# Designing a minibinder against a GAD-related domain-containing protein

The target was a GAD-related domain-containing protein from Bacillales, possibly a single domain of it.

Target sequence: MEHIVMSDFISIDRVTEDMCTKYSGSVPDELLNIWREFGMGTFLGGYLKLINPDDFHDILEEGYFRSEVSIPIFATSMGDIITWEDNRYVRKLNYRMGTFEGIAAGFEFFLDDLASDYFKEKYFDLAQYQEAVEQWGEPATTNVLATFHY

Starting binder: SKEEKLKRFLKRIKGLTELRIKDFFDKKEPSPRKLKKILIKKGLDPNNPEALIKVLEKSFSPENKDELEKEIVEDFDFNYVRMEEAIDEAEKQ

Co-folded model of the target and the binder:
Amino acid sequence: MEHIVMSDFISIDRVTEDMCTKYSGSVPDELLNIWREFGMGTFLGGYLKLINPDDFHDILEEGYFRSEVSIPIFATSMGDIITWEDNRYVRKLNYRMGTFEGIAAGFEFFLDDLASDYFKEKYFDLAQYQEAVEQWGEPATTNVLATFHY
Amino acid sequence: SKEEKLKRFLKRIKGLTELRIKDFFDKKEPSPRKLKKILIKKGLDPNNPEALIKVLEKSFSPENKDELEKEIVEDFDFNYVRMEEAIDEAEKQ
């Protein structure tokens, strides 16, 4: 398990063992290890944020039919939520466009794919995000999360 | 090893294909909230059964089947290239 894409991680909170225990068996062990190693924070140039799922369950219940089998695990700087679904799938919920695409079938595959330019171009708005960063600099982590109260 | 890379590719493709098929069928019976949103966006009464039938019929269209097939092919092509790259890198050993 090698996560070079997390090399620029900026921590904003720690993860408690109570949280890890709560989600044990419901999320991949790899995610639990990431929580323990990095905590909550931003990475991938500020585009992705590792989020506390407790803060986003109610939002999912409002907007996504399969919310009861979904755990929100990341948010993007563009206002998307990335979920772990059916203990099997990674999905991106794009509320701005109203699309809910499955993007990986396995968390280990999602982690591999974060290193892929093709994957990021297909599913992430990185070109638009990079233009914004070049104009105004990287957003503060709190600004990235204003839409989701993070 | 080459065998490990092939096994990983097959596991990845099986999972992605199942996910694409699952999403195809979920589009045919969308959630009540998603369905209401679609109807309102199209200027249709969300309580009108005729409007609901029209949205569901579009989900079963030949265009939706073609899009499913395109998604499966794209998943395969992308991951096949990644598998070949991983095998080539491993064979440099």

All structures and binding outcomes here were computed from modelled interfaces, and none was measured.

Step 1. The first replacement was K to I at position 5 of the binder, and per the model, binding moved upward. Neither side chain made steady contact with the target from this spot in helix 1. Farther along the helix, binder D26 came to rest against target F65, though the contacts did not reveal how the replacement helped. This variant became the incumbent, the best design so far and the basis for the next step.

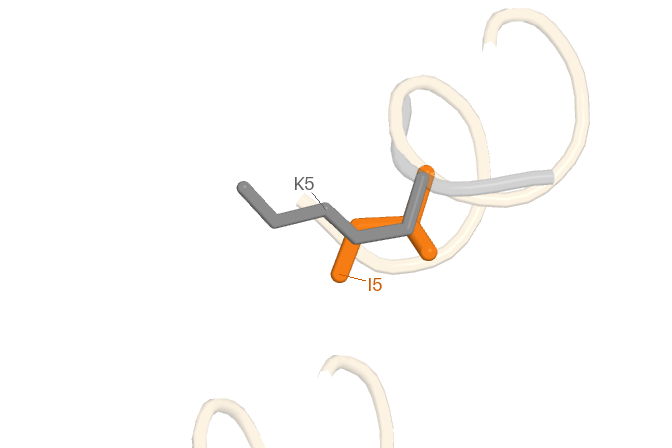
K to I at position 5, with the old side chain gray and the new one orange; target residues, blue in close-ups, are too distant to appear here. The close-ups each come from a single predicted structure, whose polar contacts are dashed; the text counts only contacts that most of the models share.

Step 2. Introducing L to Y at position 19, D to N at 23 and D to E at 26 gave a steep decline in predicted binding. In the incumbent, these helix 1 residues all faced the target: L19 lay against target Y89, G102 and A104, while D23 and D26 formed salt bridges with target R91. The variant could not be placed reliably. Extra bulk at 19 or the missing charge at 23 may have been responsible, but the effects could not be separated.

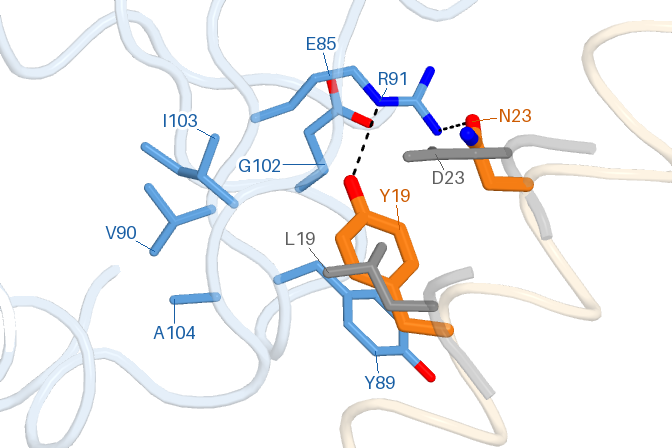
L to Y at position 19 and D to N at 23, with target Y89, R91, G102 and A104.

Step 3. In the variant with R to H at position 12, K to M at 27 and E to R at 74, the modelled hold on the target was far weaker. Binder H12 still touched target F109 and reached A104 and A105, but lacked the arginine's salt bridges to D112 and D113. Binder M27 gave up the lysine's hydrogen bond to the backbone of target F100. In helix 4, E74 had only grazed target Y118 and K122, and R74 found no steady partner. The binder also shifted, plausibly because it had lost polar anchors.

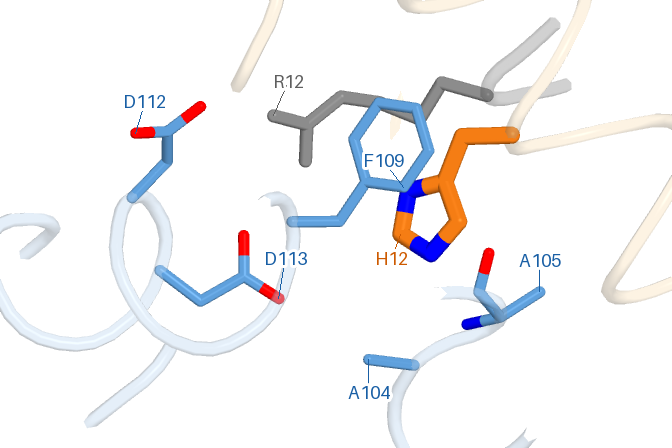
R to H at position 12, with target A104, A105, F109, D112 and D113.

Step 4. Introducing E to Q at position 18 greatly decreased predicted affinity. Binder E18 had formed a salt bridge with target R88, and with the neutral amide there was no trustworthy model of the complex. The lost pairing was an obvious suspect, but it did not establish that this position needed a charge, and the size of the drop remained unexplained.

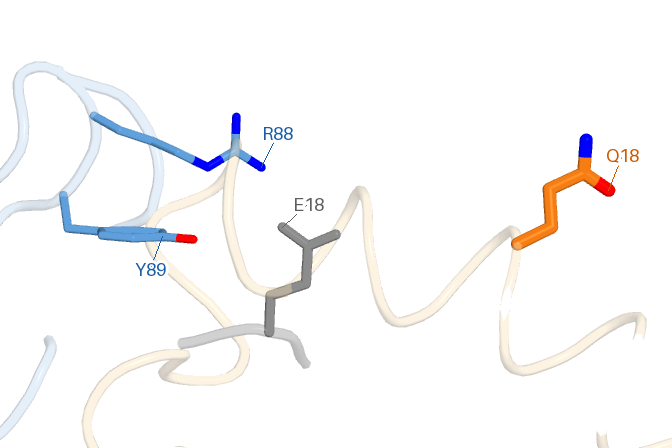
E to Q at position 18, with target R88 and Y89.

Step 5. After R to E at position 8, L to A at 19 and R to F at 82, modelled binding moved sharply downward. Binder R8 had paired with target D112, and R82, in helix 4, with target D113. No dependable binding mode emerged for the variant. Putting an acid near D112, removing a partner of D113 and shrinking the leucine beside target Y89 could each have contributed.

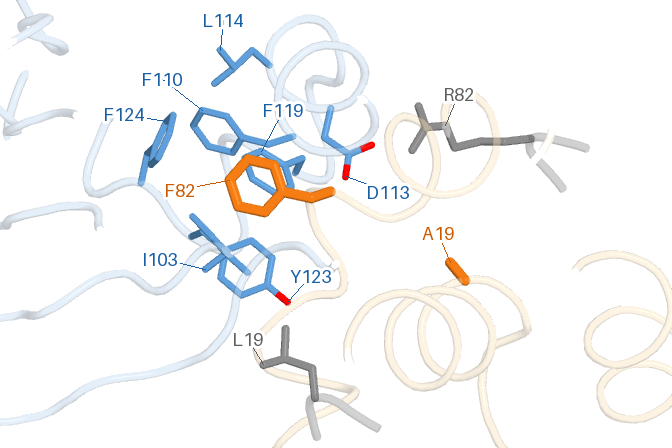
L to A at position 19 and R to F at 82, with target residues including I103, D113 and F119.

Step 6. Combining R to S at position 20, D to E at 23 and D to E at 26 brought a large decline in predicted binding. Binder R20 had hydrogen-bonded to target Y123, and both R20 and D23 to the backbone of target G102. The variant's placement was uncertain. Serine was probably too short to stand in for arginine, while the glutamates kept their charge but may have been too long for the site around target R91.

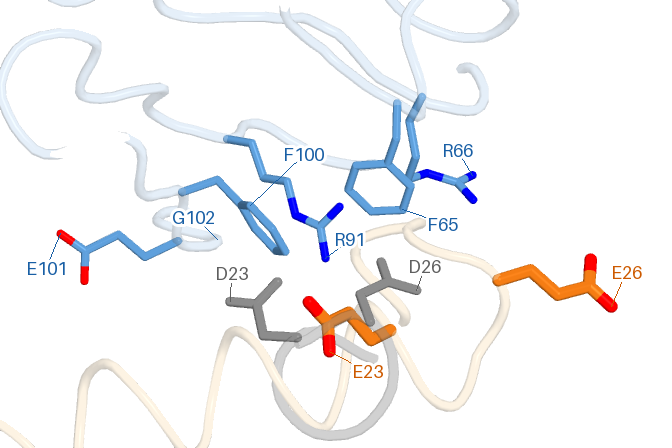
D to E at positions 23 and 26, with target F65, R91, F100 and G102.

Step 7. With D to E at position 23, D to P at 26 and R to P at 82, the binder's predicted grip was much weaker. Besides pairing with target R91, binder D26 had leaned on target F65 and F100. Proline could supply neither its charge nor that of binder R82, and may have distorted helices 1 and 4, though no reliable complex was available to show this.

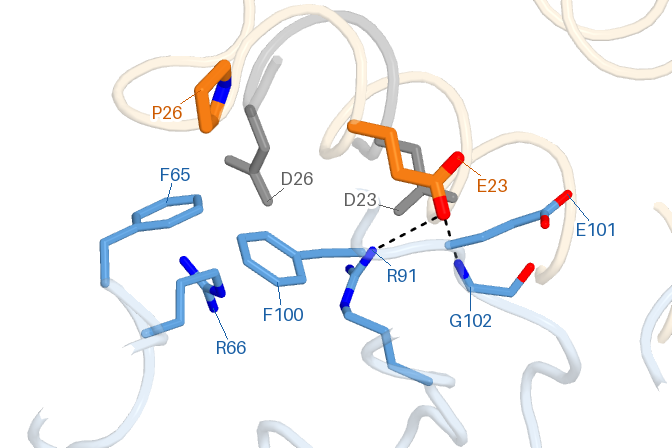
D to E at position 23 and D to P at 26, with target F65, R91, F100 and E101.

Step 8. Introducing R to H at position 8 left predicted affinity about the same, so the step 1 design remained the incumbent. The histidine kept the contact with target F109 but lost the salt bridge to D112. That bridge therefore seemed dispensable, and its loss alone was unlikely to explain step 5.

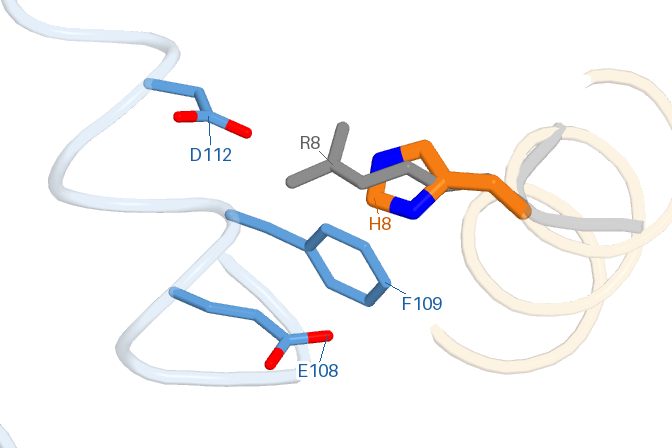
R to H at position 8, with target E108, F109 and D112.

Step 9. Following K to M at position 11, R to K at 12 and L to E at 19, computed binding fell far below the incumbent's. Binder K11 and R12 had rested on target F109 while pairing with nearby target acids, K11 with E108 and R12 with D112 and D113. The model found no convincing arrangement for the variant. A carboxylate in the leucine's largely nonpolar site was a likely cost, although it was not tested alone.

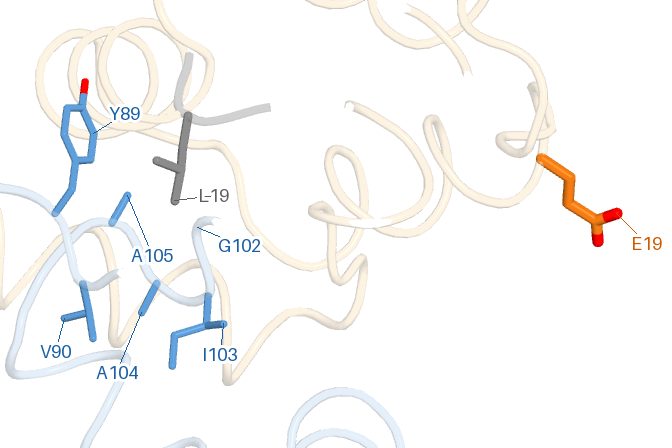
L to E at position 19, with target Y89, G102, A104 and A105.

Step 10. Together, K to P at position 11, R to E at 12 and E to R at 74 produced a severe decline in modelled binding. The complex was too uncertain for new contacts to be read. Proline may have disrupted helix 1 where the lysine had met target E108, and binder E12 would be expected to repel target D112 and D113, the arginine's former partners.

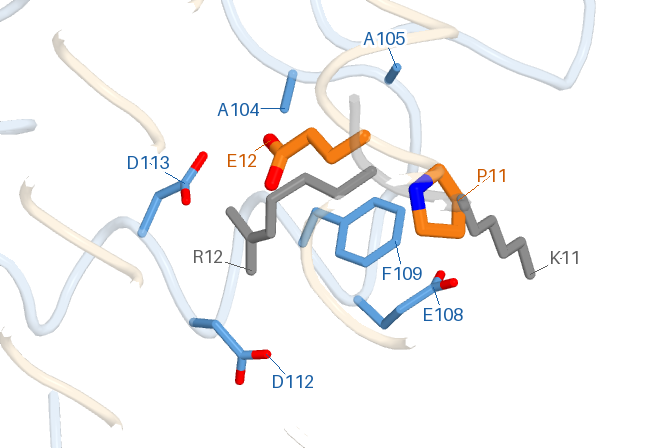
K to P at position 11 and R to E at 12, with target E108, F109, D112 and D113.

Step 11. In the variant with E to I at position 18, K to L at 65 and F to Y at 78, the predicted hold was stronger. Binder Y78, in helix 4, preserved the ring's contact with target Y118 and added a hydrogen bond to S116, a plausible but unisolated source of the gain. Binder position 65 had no steady target contact before or after. Binder I18 merely brushed target Y89, so the bridge to R88 was evidently not essential here, despite step 4. Binder R12 also lost its pairing with target D112. All three replacements entered the incumbent.

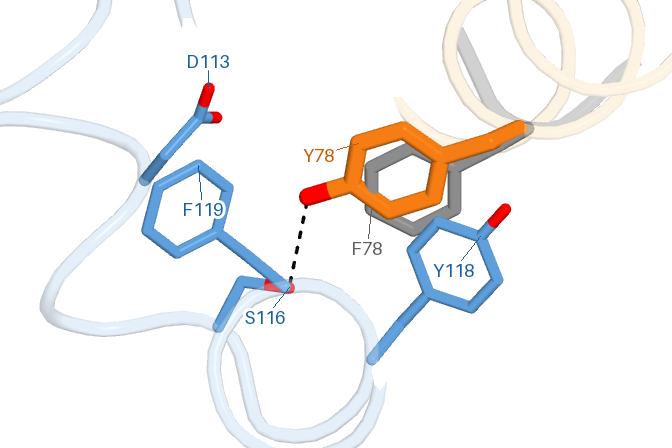
F to Y at position 78, with target D113, S116, Y118 and F119.

Step 12. Introducing I to E at position 40, P to I at 49 and D to E at 88 increased predicted affinity. These positions, in helices 2, 3 and 4 respectively, had no steady target contact in either form. Yet the binder loop after helix 1 now engaged: P30 settled against target F65, the P32 backbone hydrogen-bonded to target R66, and R33 paired with target E68. Binder K22 lost its bridge to target E85, but close approaches of like charges also disappeared, between K22 and target R91 and between D26 and target E85. The benefit was presumably indirect, and this variant became the incumbent.

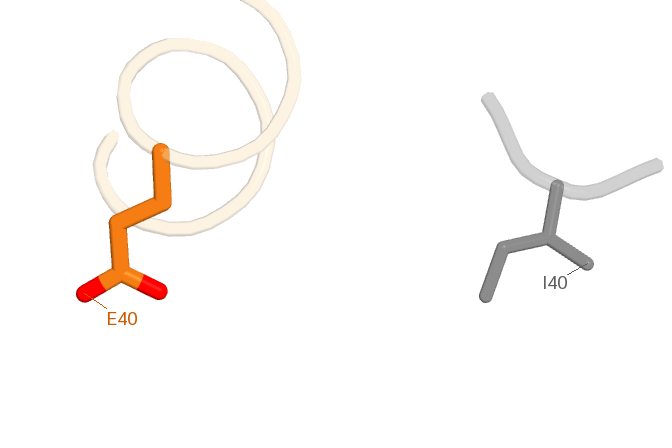
I to E at position 40, with no target residue near enough to draw.

Step 13. After K to F at position 14, modelled binding moved downward. Neither residue engaged the target steadily from this helix 1 position, but the loop's contacts with target F65, R66 and E68 vanished and the like-charge approaches returned. The phenylalanine may have altered how the binder sat, undoing the arrangement gained in step 12.

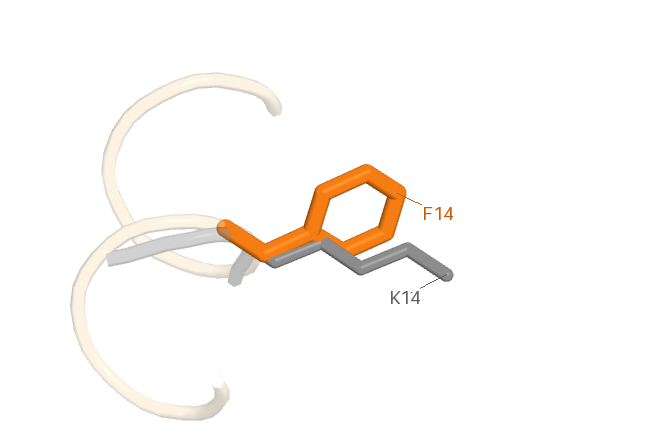
K to F at position 14, with no target residue near enough to draw.

Step 14. The replacements K to L at position 28, P to G at 30 and P to L at 32 gave a decline in predicted binding. Binder position 28 stayed out of steady contact, G30 only skimmed target F65, and L32 lacked the backbone hydrogen bond to target R66. Binder R33 lost target E68, and binder R20 lost target Y123. Neighbouring binder residues made new contacts with F65 and R66, apparently without compensating. The rigid prolines may have helped to shape the loop.

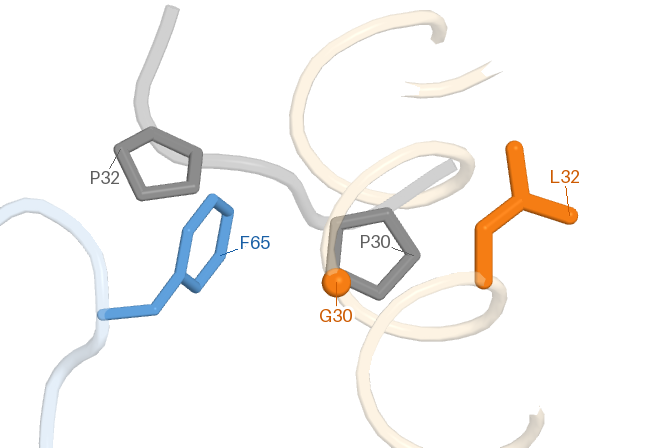
P to G at position 30 and P to L at 32, with target F65.

Step 15. With K to F at position 14, P to G at 30 and D to I at 77, the computed hold was far weaker. Of the original residues, only P30 had steadily touched the target. The loop let go of target F65, R66 and E68, and binder R20 lost its hydrogen bond to target G102, although binder F60 gained contact with target R88. Step 13 suggested that F14 bore part of the cost, but the remainder could not be assigned.

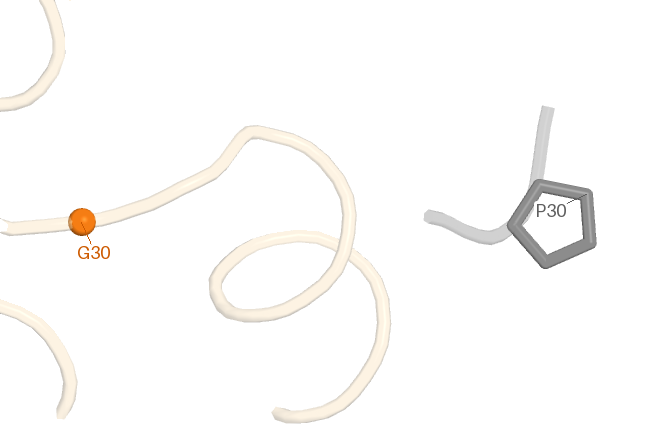
P to G at position 30, with no target residue near enough to draw.

The best design overall came from step 12 and was predicted to bind far better than the start. It carried I5, I18, E40, I49, L65, Y78 and E88.

Final binder: SKEEILKRFLKRIKGLTILRIKDFFDKKEPSPRKLKKILEKKGLDPNNIEALIKVLEKSFSPENLDELEKEIVEDFDYNYVRMEEAIEEAEKQ

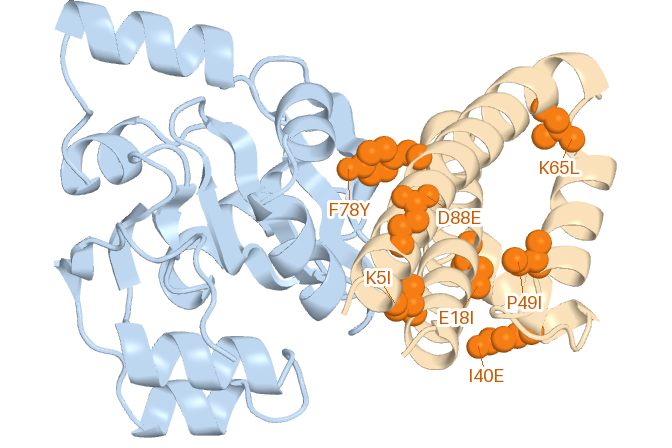
The final complex, with the target pale blue, the binder pale orange and side chains that differ from the start as orange spheres.

The predictions favored a binder whose helix 1 carried most of the interface. That meant long basic side chains at 11 and 12 for target F109 and its acidic neighbours, leucine at 19 against target Y89 and A104, and aspartates at 23 and 26 for target R91, with binder R20 and K27 hydrogen-bonding to the target backbone. These preferences were inferred from contacts and grouped replacements. Position 8 tolerated histidine, while position 18 accepted isoleucine alongside other changes but fared badly with glutamine alone.

Elsewhere, the favored design had tyrosine at 78 beside target S116 and Y118, arginine at 82 for target D113, acids at 74 and 75 for target K122, and a loop presenting P30, P32 and R33 to target F65, R66 and E68. The predictions argued against combinations that put acids opposite the target's acidic patch, resized or charged position 19, added prolines to the contacting helices or removed them from the loop. They also disfavored phenylalanine at 14, one of several signs that residues outside the interface could change modelled binding.